Engineer: This site on a histidine phosphotransferase from a Flavobacteriaceae bacterium mixes oily methionines and leucines with charges of both signs, mostly on helices. An antibody Fv has to cover the nonpolar surface while accommodating those charges.

The target sequence is: MAYDLKQVEELADGDNEFKVTLVKAFVEEIPQDIQALEEAVNTKDHALTYQMAHKMKPNFMMFGRSDLMLLALSIEKRGKAEESFDEIAESFKELKAQTSLMIKAIVADFSF

The starting Fv, numbered sequentially along each chain, is: VH: EVQLVESGGGLIQPGGSLRLSCAASGLTLSDYYMHWVRQAPGKGLEWVSVLAIFGGAAYADSVKGRFTISRNNSKNTLYLQMNSLRAEDTAIYYCARLDDLSLDSWGQGTLVTVSS VL: DIQMTQSPSSVSASVGDRVTITCRASQGIDDALAWYQQKPGKAPQLLIYAKDFLESGVPPRFSGSGSGTDFTLTITSLQPEDFASYYCQQALDFVRLTFGGGTKVEIK

Structure prediction before any mutation:
């Protein structure tokens, strides 16, 4: 599944307008975060890499993607440990690809 | 260094109200999912409520409709407004930060006793 | 809600013993499991997050393992400071967290 809304629906508690607001915030925010993370990885900025990876984790969990949360956690830990960008870049490539698919699915489903 | 300091607990009669505060330092509360967790005397941990990063809240069934979680970003303080208190709400109340699928920072707790 | 069943409820052990505590989720929770230590009169402290990552400062005698629904906390050589209560917690549903019932580790 590209995403699910179980946690979003629990927070919205039947308030559909609030649910749509949360989903809109996600699809607007996450592409910007991916772009910032990409720049950090490309310029080999360890601190910005772990900061951006850290920021993104709750949103992946919110939309049912614990696998992407764990991938972001891996990038964060490697960035904080100042490890080689070869492995960070490989993990980021997968994160970017999966996030793009996730955003496309949400946009299609909500007719944004 | 992250610190969470709860206050506002005390002795109250059934039906009364209390507001708990959790003052945070070393973190910006609005960057994290913040939770209240309680522990009745001699019992285990029980989740009470969460305030999400973007707003929105969820509550345990036992407190829904009676408790309200909120925050004041300028004071970096989390609140739990507790109304229509019952004897079974007697507990130590902790605030805690969710990070990396866990509650990695906890306050010291504040005791709420609901008794006639 | 995702129910967490923790066992045993208590264990008597001696310094140097190996102690295992188990936690079972009512449904799959991926690796979204944490373990906490709590001493009397104190707040819980995080030991292990995401199933098997040790929190900073936690001694290597603590370890987590498991998958899916069945998880284990292991203390390989019990020390005097390890006599405490331990709780598991799932965070797959991180807006409605649930805890295991706790395990009290006592001096034999």
């Amino acid at each position: 599944m590209a995403y699910d809304l179980k946690q979003v629906e629990e927070l919205a508690d039947g308030d559909n307008e609030f649910k749509v607001t949360l989903v809109k915030a996600f699809v607007e925010e996450i592409p910007q975060d991916i772009q910032a993370l990409e720049e950090a990885v490309n310029t080999k900025d360890h601190a910005l890499t772990y900061q951006m990876a850290h920021k993104m984790k709750p949103n992946f969990m919110m939309f049912g993607r614990s696998d992407l949360m764990l991938l972001a956690l891996s990038i964060e830990k490697r960035g904080k440990a100042e490890e080689s960008f070869d492995e960070i870049a490989e993990s980021f490539k997968e994160l970017k690809a999966q996030t793009s698919l996730m955003i496309k699915a949400i946009v299609a489903d909500f007719s944004f | 260094e992250v610190q969470l300091v709860e206050s506002g607990g005390g002795l109250i009669q059934p039906g009364g109200s209390l507001r708990l505060s959790c003052a945070a330092s070393g973190l910006t509360l609005s960057d994290y999912y913040m939770h209240w967790v309680r522990q009745a005397p001699g019992k285990g941990l029980e989740w009470v409520s969460v305030l999400a990063i973007f707003g929105g809240a969820a509550y345990a069934d036992s407190v829904k409709g009676r408790f309200t979680i909120s925050r004041n970003n300028s004071k970096n303080t989390l609140y739990l407004q507790m109304n229509s208190l019952r004897a079974e709400d007697t507990a130590i109340y902790y605030c805690a930060r969710l990070d990396d699928l866990s509650l990695d920072s906890w306050g010291q707790g504040t005791l709420v006793t609901v008794s006639s | 809600d995702i129910q967490m069943t923790q066992s045993p409820s208590s264990v008597s052990a001696s310094v140097g013993d190996r102690v295992t505590i188990t936690c079972r989720a009512s449904q799959g929770i991926d690796d979204a499991l944490a373990w906490y230590q709590q001493k009397p009169g104190k707040a819980p402290q995080l030991l292990i997050y995401a199933k098997d990552f040790l929190e900073s400062g936690v001694p290597p005698r603590f370890s987590g393992s498991g998958s899916g629904t069945d998880f284990t906390l292991t203390i390989t050589s019990l020390q005097p400071e390890d006599f405490a209560s331990y709780y598991c917690q799932q965070a797959l549903d991180f807006v409605r967290l649930t805890f295991g019932g706790g395990t009290k580790v006592e001096i034999k």

Analyst: Every structure and effect I describe is computed, with no experimental confirmation. Each candidate is compared with the parent sequence, meaning the best design so far.

Engineer: Light R96, in CDR-L3, rests against target E10. Should I expect R96K to boost binding?

Analyst: No, expect no change. The lysine only grazes E10, so the arginine's closer contact seems to matter little, at least while the positive charge remains.

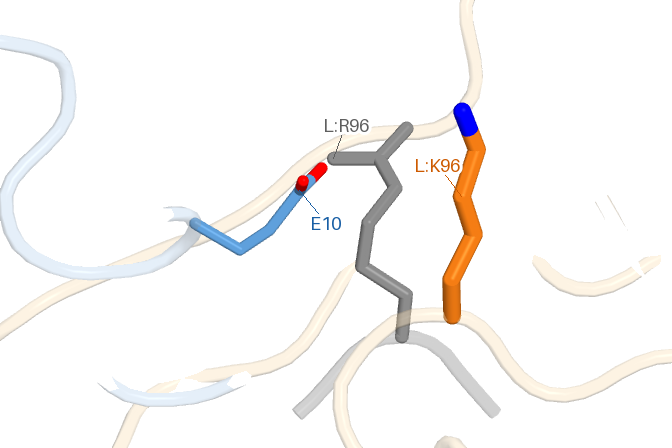
Light R96K near target E10, with the old side chain gray, the new one orange and target residues blue. Only one of the repeated predictions is pictured each time, with dashes for its possible hydrogen bonds; the text counts only contacts that most of the models share.

Engineer: Heavy A58 grazes target E10 and L11, light Y49 grazes target K77, and the light L92 backbone hydrogen-bonds to target Q7. Suppose someone swaps in heavy A58D with light Y49T and L92I. Is that an upgrade?

Analyst: No, more of a predicted wash. The pose shifts: D58 makes no lasting contact, while T49 and I92 just brush target L73 and S66. Gains elsewhere, including a heavy Y33 hydrogen bond to Q7, may offset lost packing.

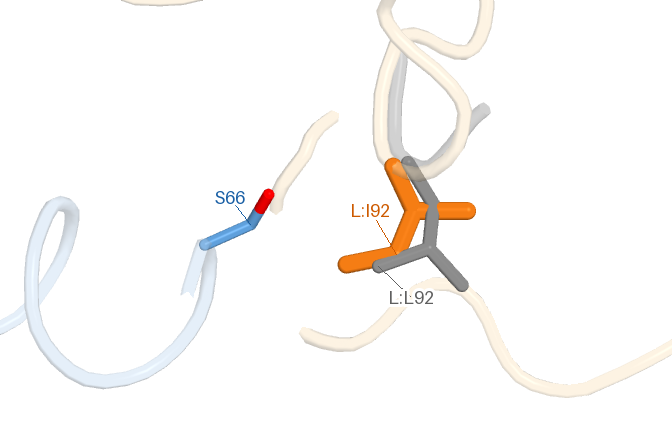
Light L92I near target S66, with the old binder laid onto the new pose.

Engineer: In CDR-H2, heavy A52 sits against target L11, and heavy F54 against target L22 and N59. Does A52F with F54V retain, exceed or fall short of the parent's binding?

Analyst: It is predicted to fall far short, with no reliable placement on the target. A ring may not fit where alanine sits, or valine may be too short to reach L22.

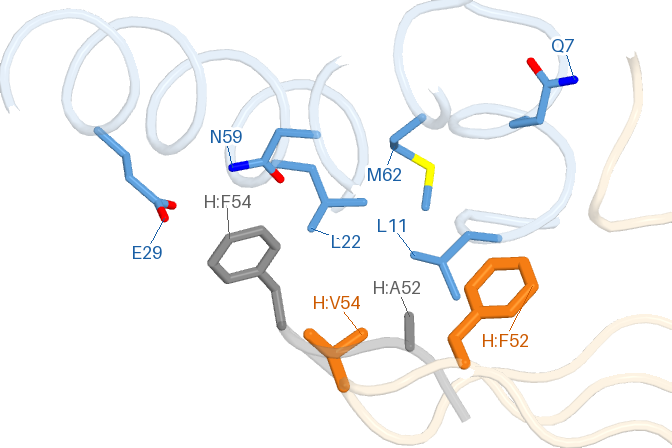
Heavy A52F and F54V with target L11, L22 and N59.

Engineer: Heavy D99, in CDR-H3, lightly touches target H54 and K57, and framework light Y49 skims K77. Is heavy D99S with light Y49R a stronger binder?

Analyst: No, it is predicted to be weaker, and its pose is uncertain. Removing an acid near one lysine and adding a base near another could both be unfavorable.

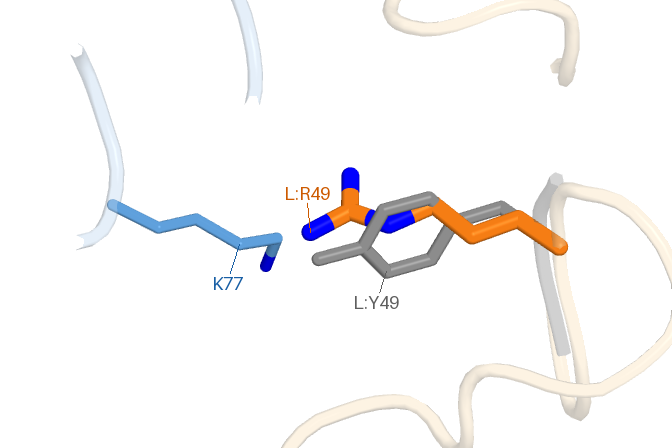
Light Y49R with target K77.

Engineer: Would heavy D99H with light R96Y hurt binding? Those positions lie by target H54 and K57, and against E10, respectively.

Analyst: Yes, it's predicted to hurt badly, and no dependable pose emerges. Both substitutions replace a charge that complements its surroundings with a ring, though either could be responsible.

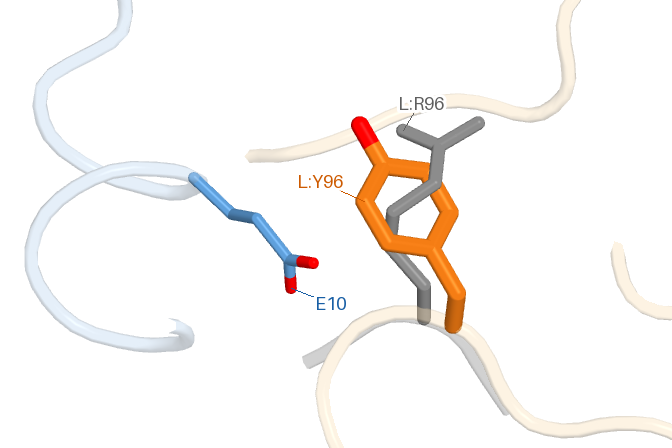
Light R96Y with target E10.

Engineer: Light F53, in CDR-L2, lies against target L73 and K77, and light D93, in CDR-L3, forms a salt bridge with target K6. Should I expect a boost from F53N with D93Y?

Analyst: Yes, a boost is likely, and this becomes the parent sequence. N53 hydrogen-bonds to K77, while Y93 lies along K6 and Q7 and hydrogen-bonds to E10. Light F94 gains a backbone bond to Q7, though light R96 leaves E10. Removing an acid near E10 may help, but the two substitutions share the credit.

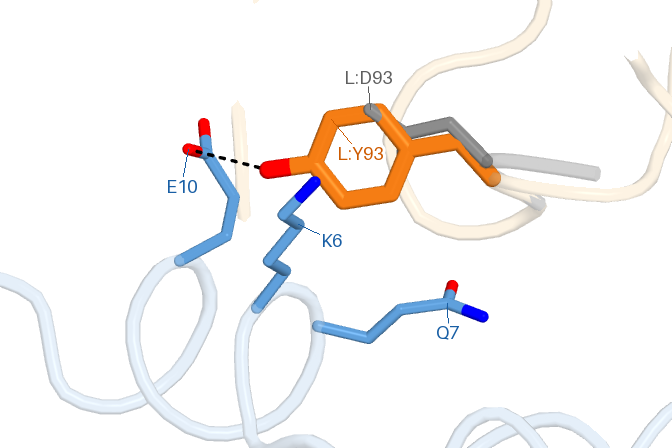
Light D93Y with target K6, Q7 and E10.

Engineer: Heavy F54 contacts target L22, light Y93 has those new contacts, and light F94 covers target Q7, M61 and M62. Would heavy F54L with light Y93S and F94A be an upgrade?

Analyst: No, a predicted downgrade. L54 still reaches L22, but S93 keeps only Q7, and A94 holds its backbone bond and M61 while losing M62. Reduced coverage by CDR-L3 is a plausible cause.

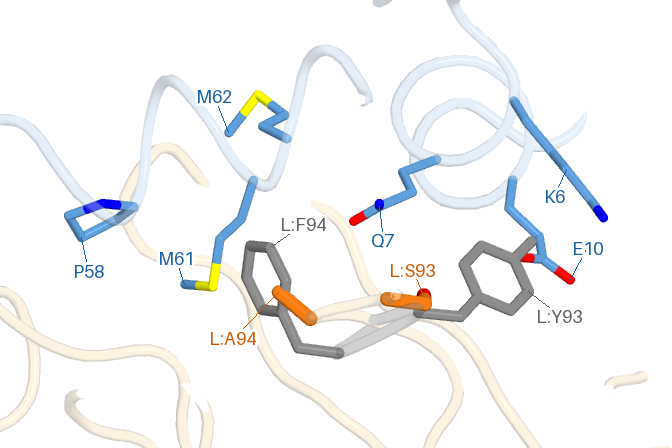
Light Y93S and F94A with target K6, Q7, E10, M61 and M62.

Engineer: Light V95 nestles among target Q7, E10 and L11, with its backbone bonded to Q7. How does V95T measure up to the parent?

Analyst: It retains the predicted binding. Threonine keeps all those contacts, probably because it shares valine's compact, branched shape. The parent keeps valine.

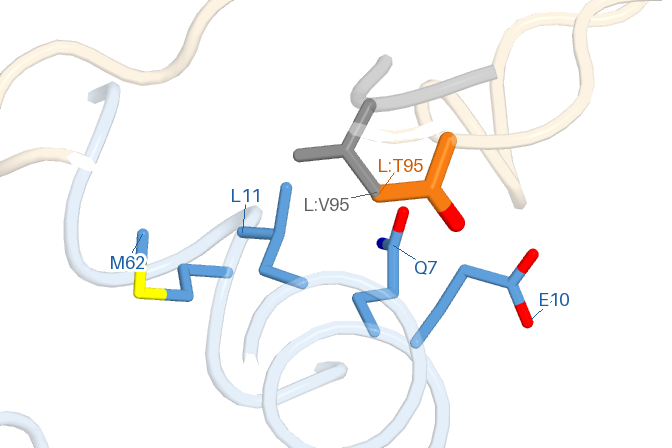
Light V95T with target Q7, E10 and L11.

Engineer: Light Y93 lies along target K6 and Q7 and bonds to E10. Is the Y93R variant a stronger binder?

Analyst: No, it should bind about as well. Arginine forms a salt bridge with E10, which apparently compensates for the lost ring contacts.

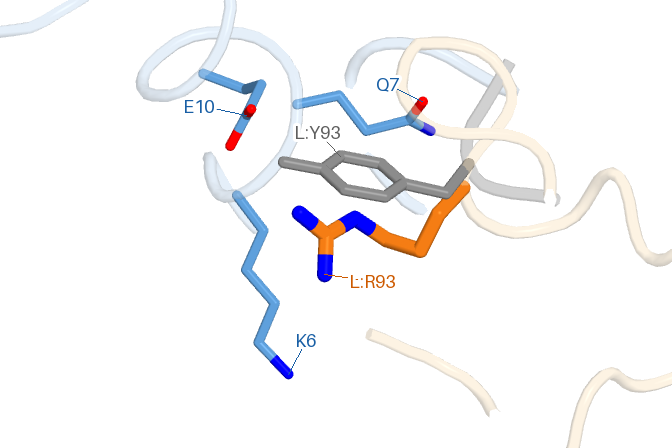
Light Y93R with target K6, Q7 and E10.

Engineer: Light N53 and Y93 hydrogen-bond to target K77 and E10, respectively. Would N53L with Y93L hurt?

Analyst: No, likely no real effect. L53 has no consistent partner, and L93 lies along K6 and Q7 without bonding to E10. Neither hydrogen bond looks essential, although new heavy-chain packing against target H54 and P58 may mask a cost.

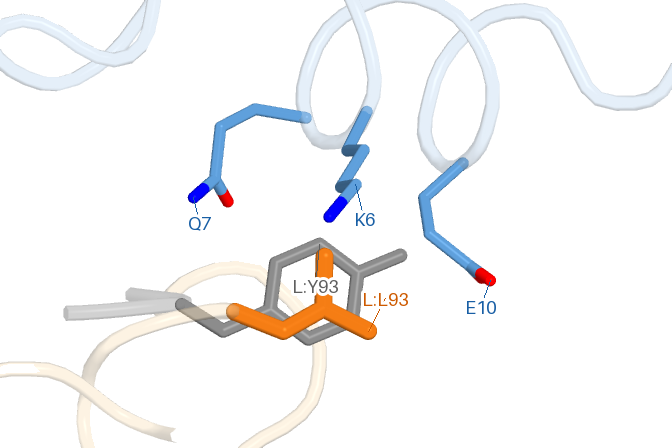
Light Y93L with target K6, Q7 and E10.

Engineer: Light F94 covers target Q7, M61 and M62, and light V95 meets Q7, E10 and L11. Should I expect F94L with V95H to boost binding?

Analyst: No, expect a steep decline. L94 loses its packing against Q7 and M62. H95 gains a hydrogen bond to E10 but gives up the backbone bond to Q7. Close fit here seems to outweigh an added polar contact.

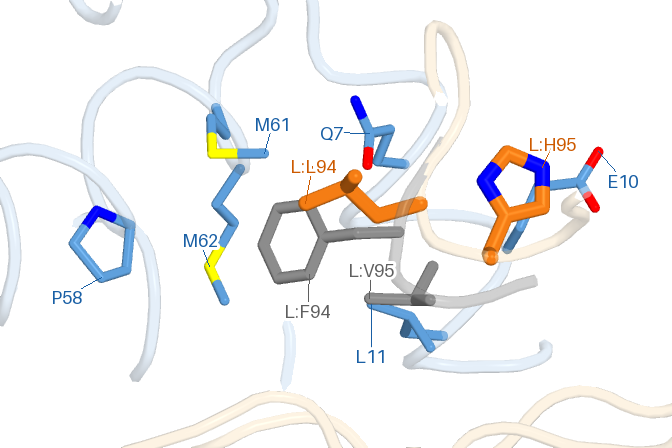
Light F94L and V95H with target Q7, E10, L11, M61 and M62.

Engineer: Heavy D100 bonds to target H54 and forms a salt bridge with K57, close to E76. Heavy L101 touches target M61 and M69, and light D30, in CDR-L1, bonds to target S66. Are heavy D100N and L101I with light D30N an upgrade?

Analyst: Yes, a predicted upgrade, and all three enter the parent sequence. N100 hydrogen-bonds to K57, I101 keeps both methionines, and N30 keeps the bond to S66. An amide can preserve hydrogen bonding without repelling E76, which may explain the gain, though no substitution is isolated.

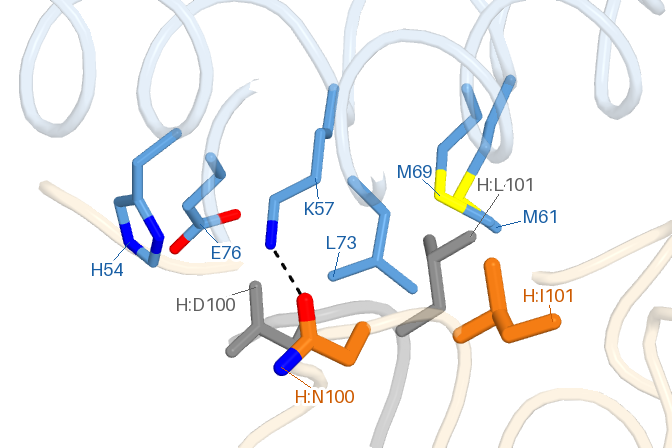
Heavy D100N and L101I with target K57, M61, M69 and E76.

Engineer: Heavy D99 now only brushes target H54. Does D99Y retain, exceed or fall short of this parent's binding?

Analyst: It falls short in the prediction. Tyrosine lies against H54 and hydrogen-bonds to E76, while light D31 loses target L70. The added contacts don't explain the drop. Every candidate replacing D99 fares worse, so its charge or its influence on loop shape may matter.

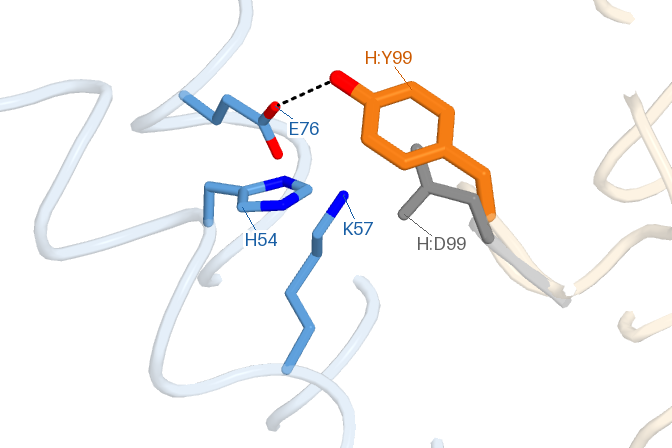
Heavy D99Y with target H54, K57 and E76.

Engineer: Heavy G56 skims target L11 and F18, light D31 touches target L70, and light Y93 rests on K6 and Q7. Is heavy G56Y with light D31F and Y93P a stronger binder?

Analyst: No, it's predicted to be much weaker, without a trustworthy pose. Losing glycine or adding proline restricts a loop's backbone, and the new rings may crowd the interface. The cause remains open.

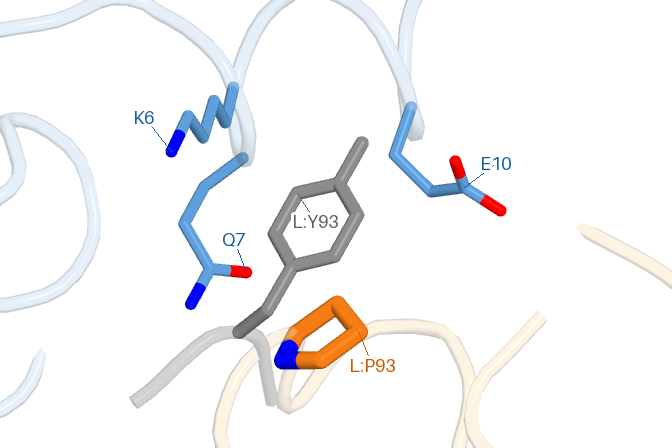
Light Y93P with target K6, Q7 and E10.

Engineer: On the heavy chain, Y33 in CDR-H1 meets target M62, F54 meets L22 and F26, and A58 grazes E10 and L11. Would Y33V, F54L and A58W together hurt?

Analyst: Yes, they're predicted to hurt severely, and the complex has no settled arrangement. Valine may leave M62 uncovered, or tryptophan may be too large for alanine's place.

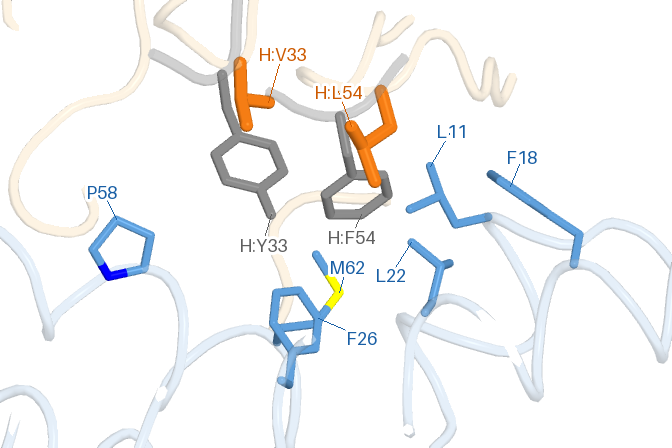
Heavy Y33V and F54L with target L22, F26 and M62.

Engineer: Heavy A57 skims target E10 and L11, which light V95 contacts along with Q7. Should I expect a boost from heavy A57I with light V95Y?

Analyst: No, expect a large decline, with no credible pose. Both substitutions add bulk beside the same target residues, so crowding is plausible. That would fit position 95 tolerating threonine while the histidine candidate fares badly.

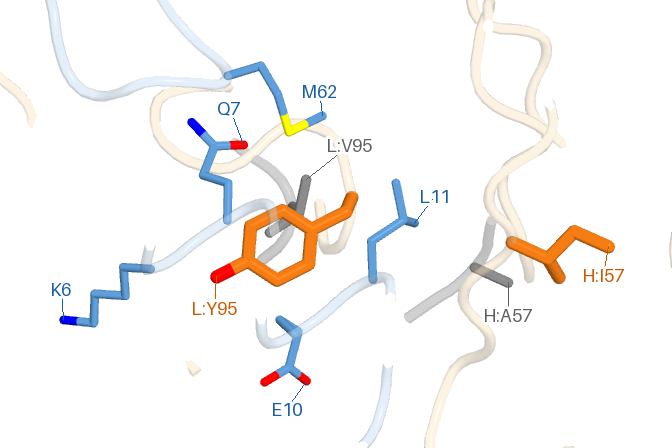
Heavy A57I and light V95Y with target Q7, E10 and L11.

Engineer: Light N30 hydrogen-bonds to target S66. Suppose it becomes N30R. Is that an upgrade?

Analyst: No, a predicted downgrade. Arginine leaves S66, bonds to the target G64 backbone and forms a salt bridge with D67, but also approaches target R65. Light D31 loses L70. Repulsion and lost local contacts probably outweigh the new bridge.

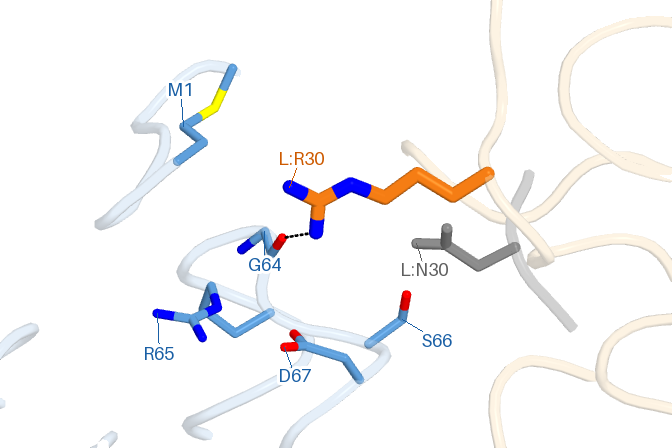
Light N30R with target G64, R65, S66 and D67.

Engineer: Heavy F54 sits against target L22 and F26. Where does F54L alone stand against the parent?

Analyst: It exceeds the parent's predicted binding and is carried forward. Leucine keeps both contacts, and light L92 regains target M61. A smaller, flexible side chain may fit this patch more easily. The earlier losses involving F54L therefore probably stem from the accompanying substitutions.

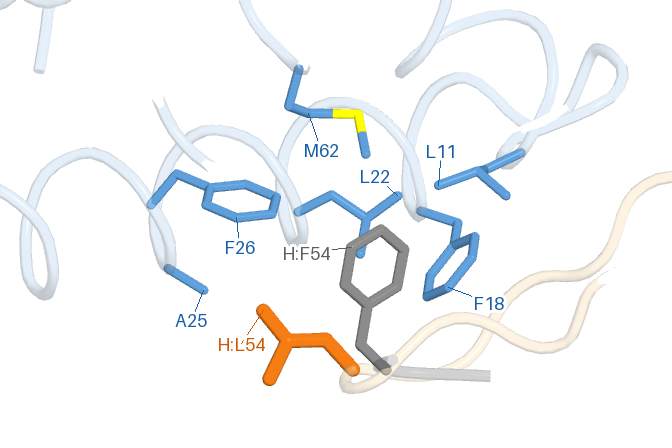
Heavy F54L with target L22 and F26.

Engineer: Which design comes out best overall?

Analyst: The one with heavy F54L, D100N and L101I and light D30N, F53N and D93Y. It has a confidently modelled interface and is predicted to bind far better than the start.

Its sequence is: VH: EVQLVESGGGLIQPGGSLRLSCAASGLTLSDYYMHWVRQAPGKGLEWVSVLAILGGAAYADSVKGRFTISRNNSKNTLYLQMNSLRAEDTAIYYCARLDNISLDSWGQGTLVTVSS VL: DIQMTQSPSSVSASVGDRVTITCRASQGINDALAWYQQKPGKAPQLLIYAKDNLESGVPPRFSGSGSGTDFTLTITSLQPEDFASYYCQQALYFVRLTFGGGTKVEIK

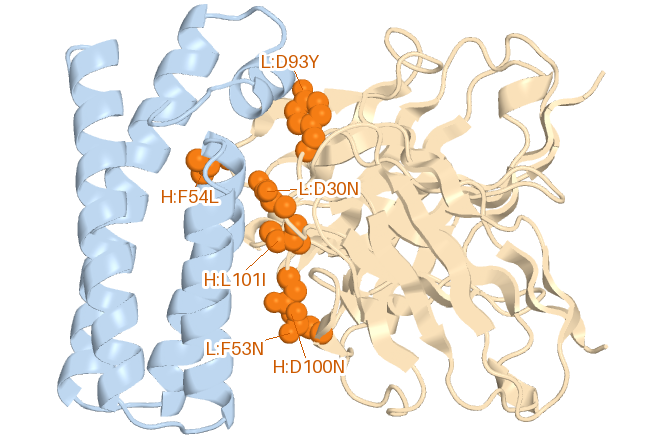
The final complex, with the target pale blue, the binder pale orange and side chains that differ from the start as orange spheres.

Engineer: So what does this target want from a binder?

Analyst: The predictions favor a closely fitted nonpolar center. Light F94 spreads its ring over target Q7, P58, M61 and M62, and a compact valine or threonine at light 95 meets L11. The backbones of light 92, 94 and 95 all bond to Q7. Heavy Y33 and I101 add cover for M62 and M61, and leucine at heavy 54 suits L22 and F26.

Around that center, the favored design uses neutral amides: heavy N100 by target H54 and K57, light N30 by S66 and light N53 by K77. It keeps the acid at heavy 99, along with salt bridges from heavy K64 to target D13 and light R96 to E10. Light 93 is permissive, accepting tyrosine, arginine or leucine.

The predictions discourage replacing heavy D99 or putting arginine at light 30, near target R65. With less certainty, because those substitutions come in groups, they also argue against shrinking light F94 or heavy Y33, and against added bulk near target L11 at heavy 52, heavy 56 to 58 or light 95.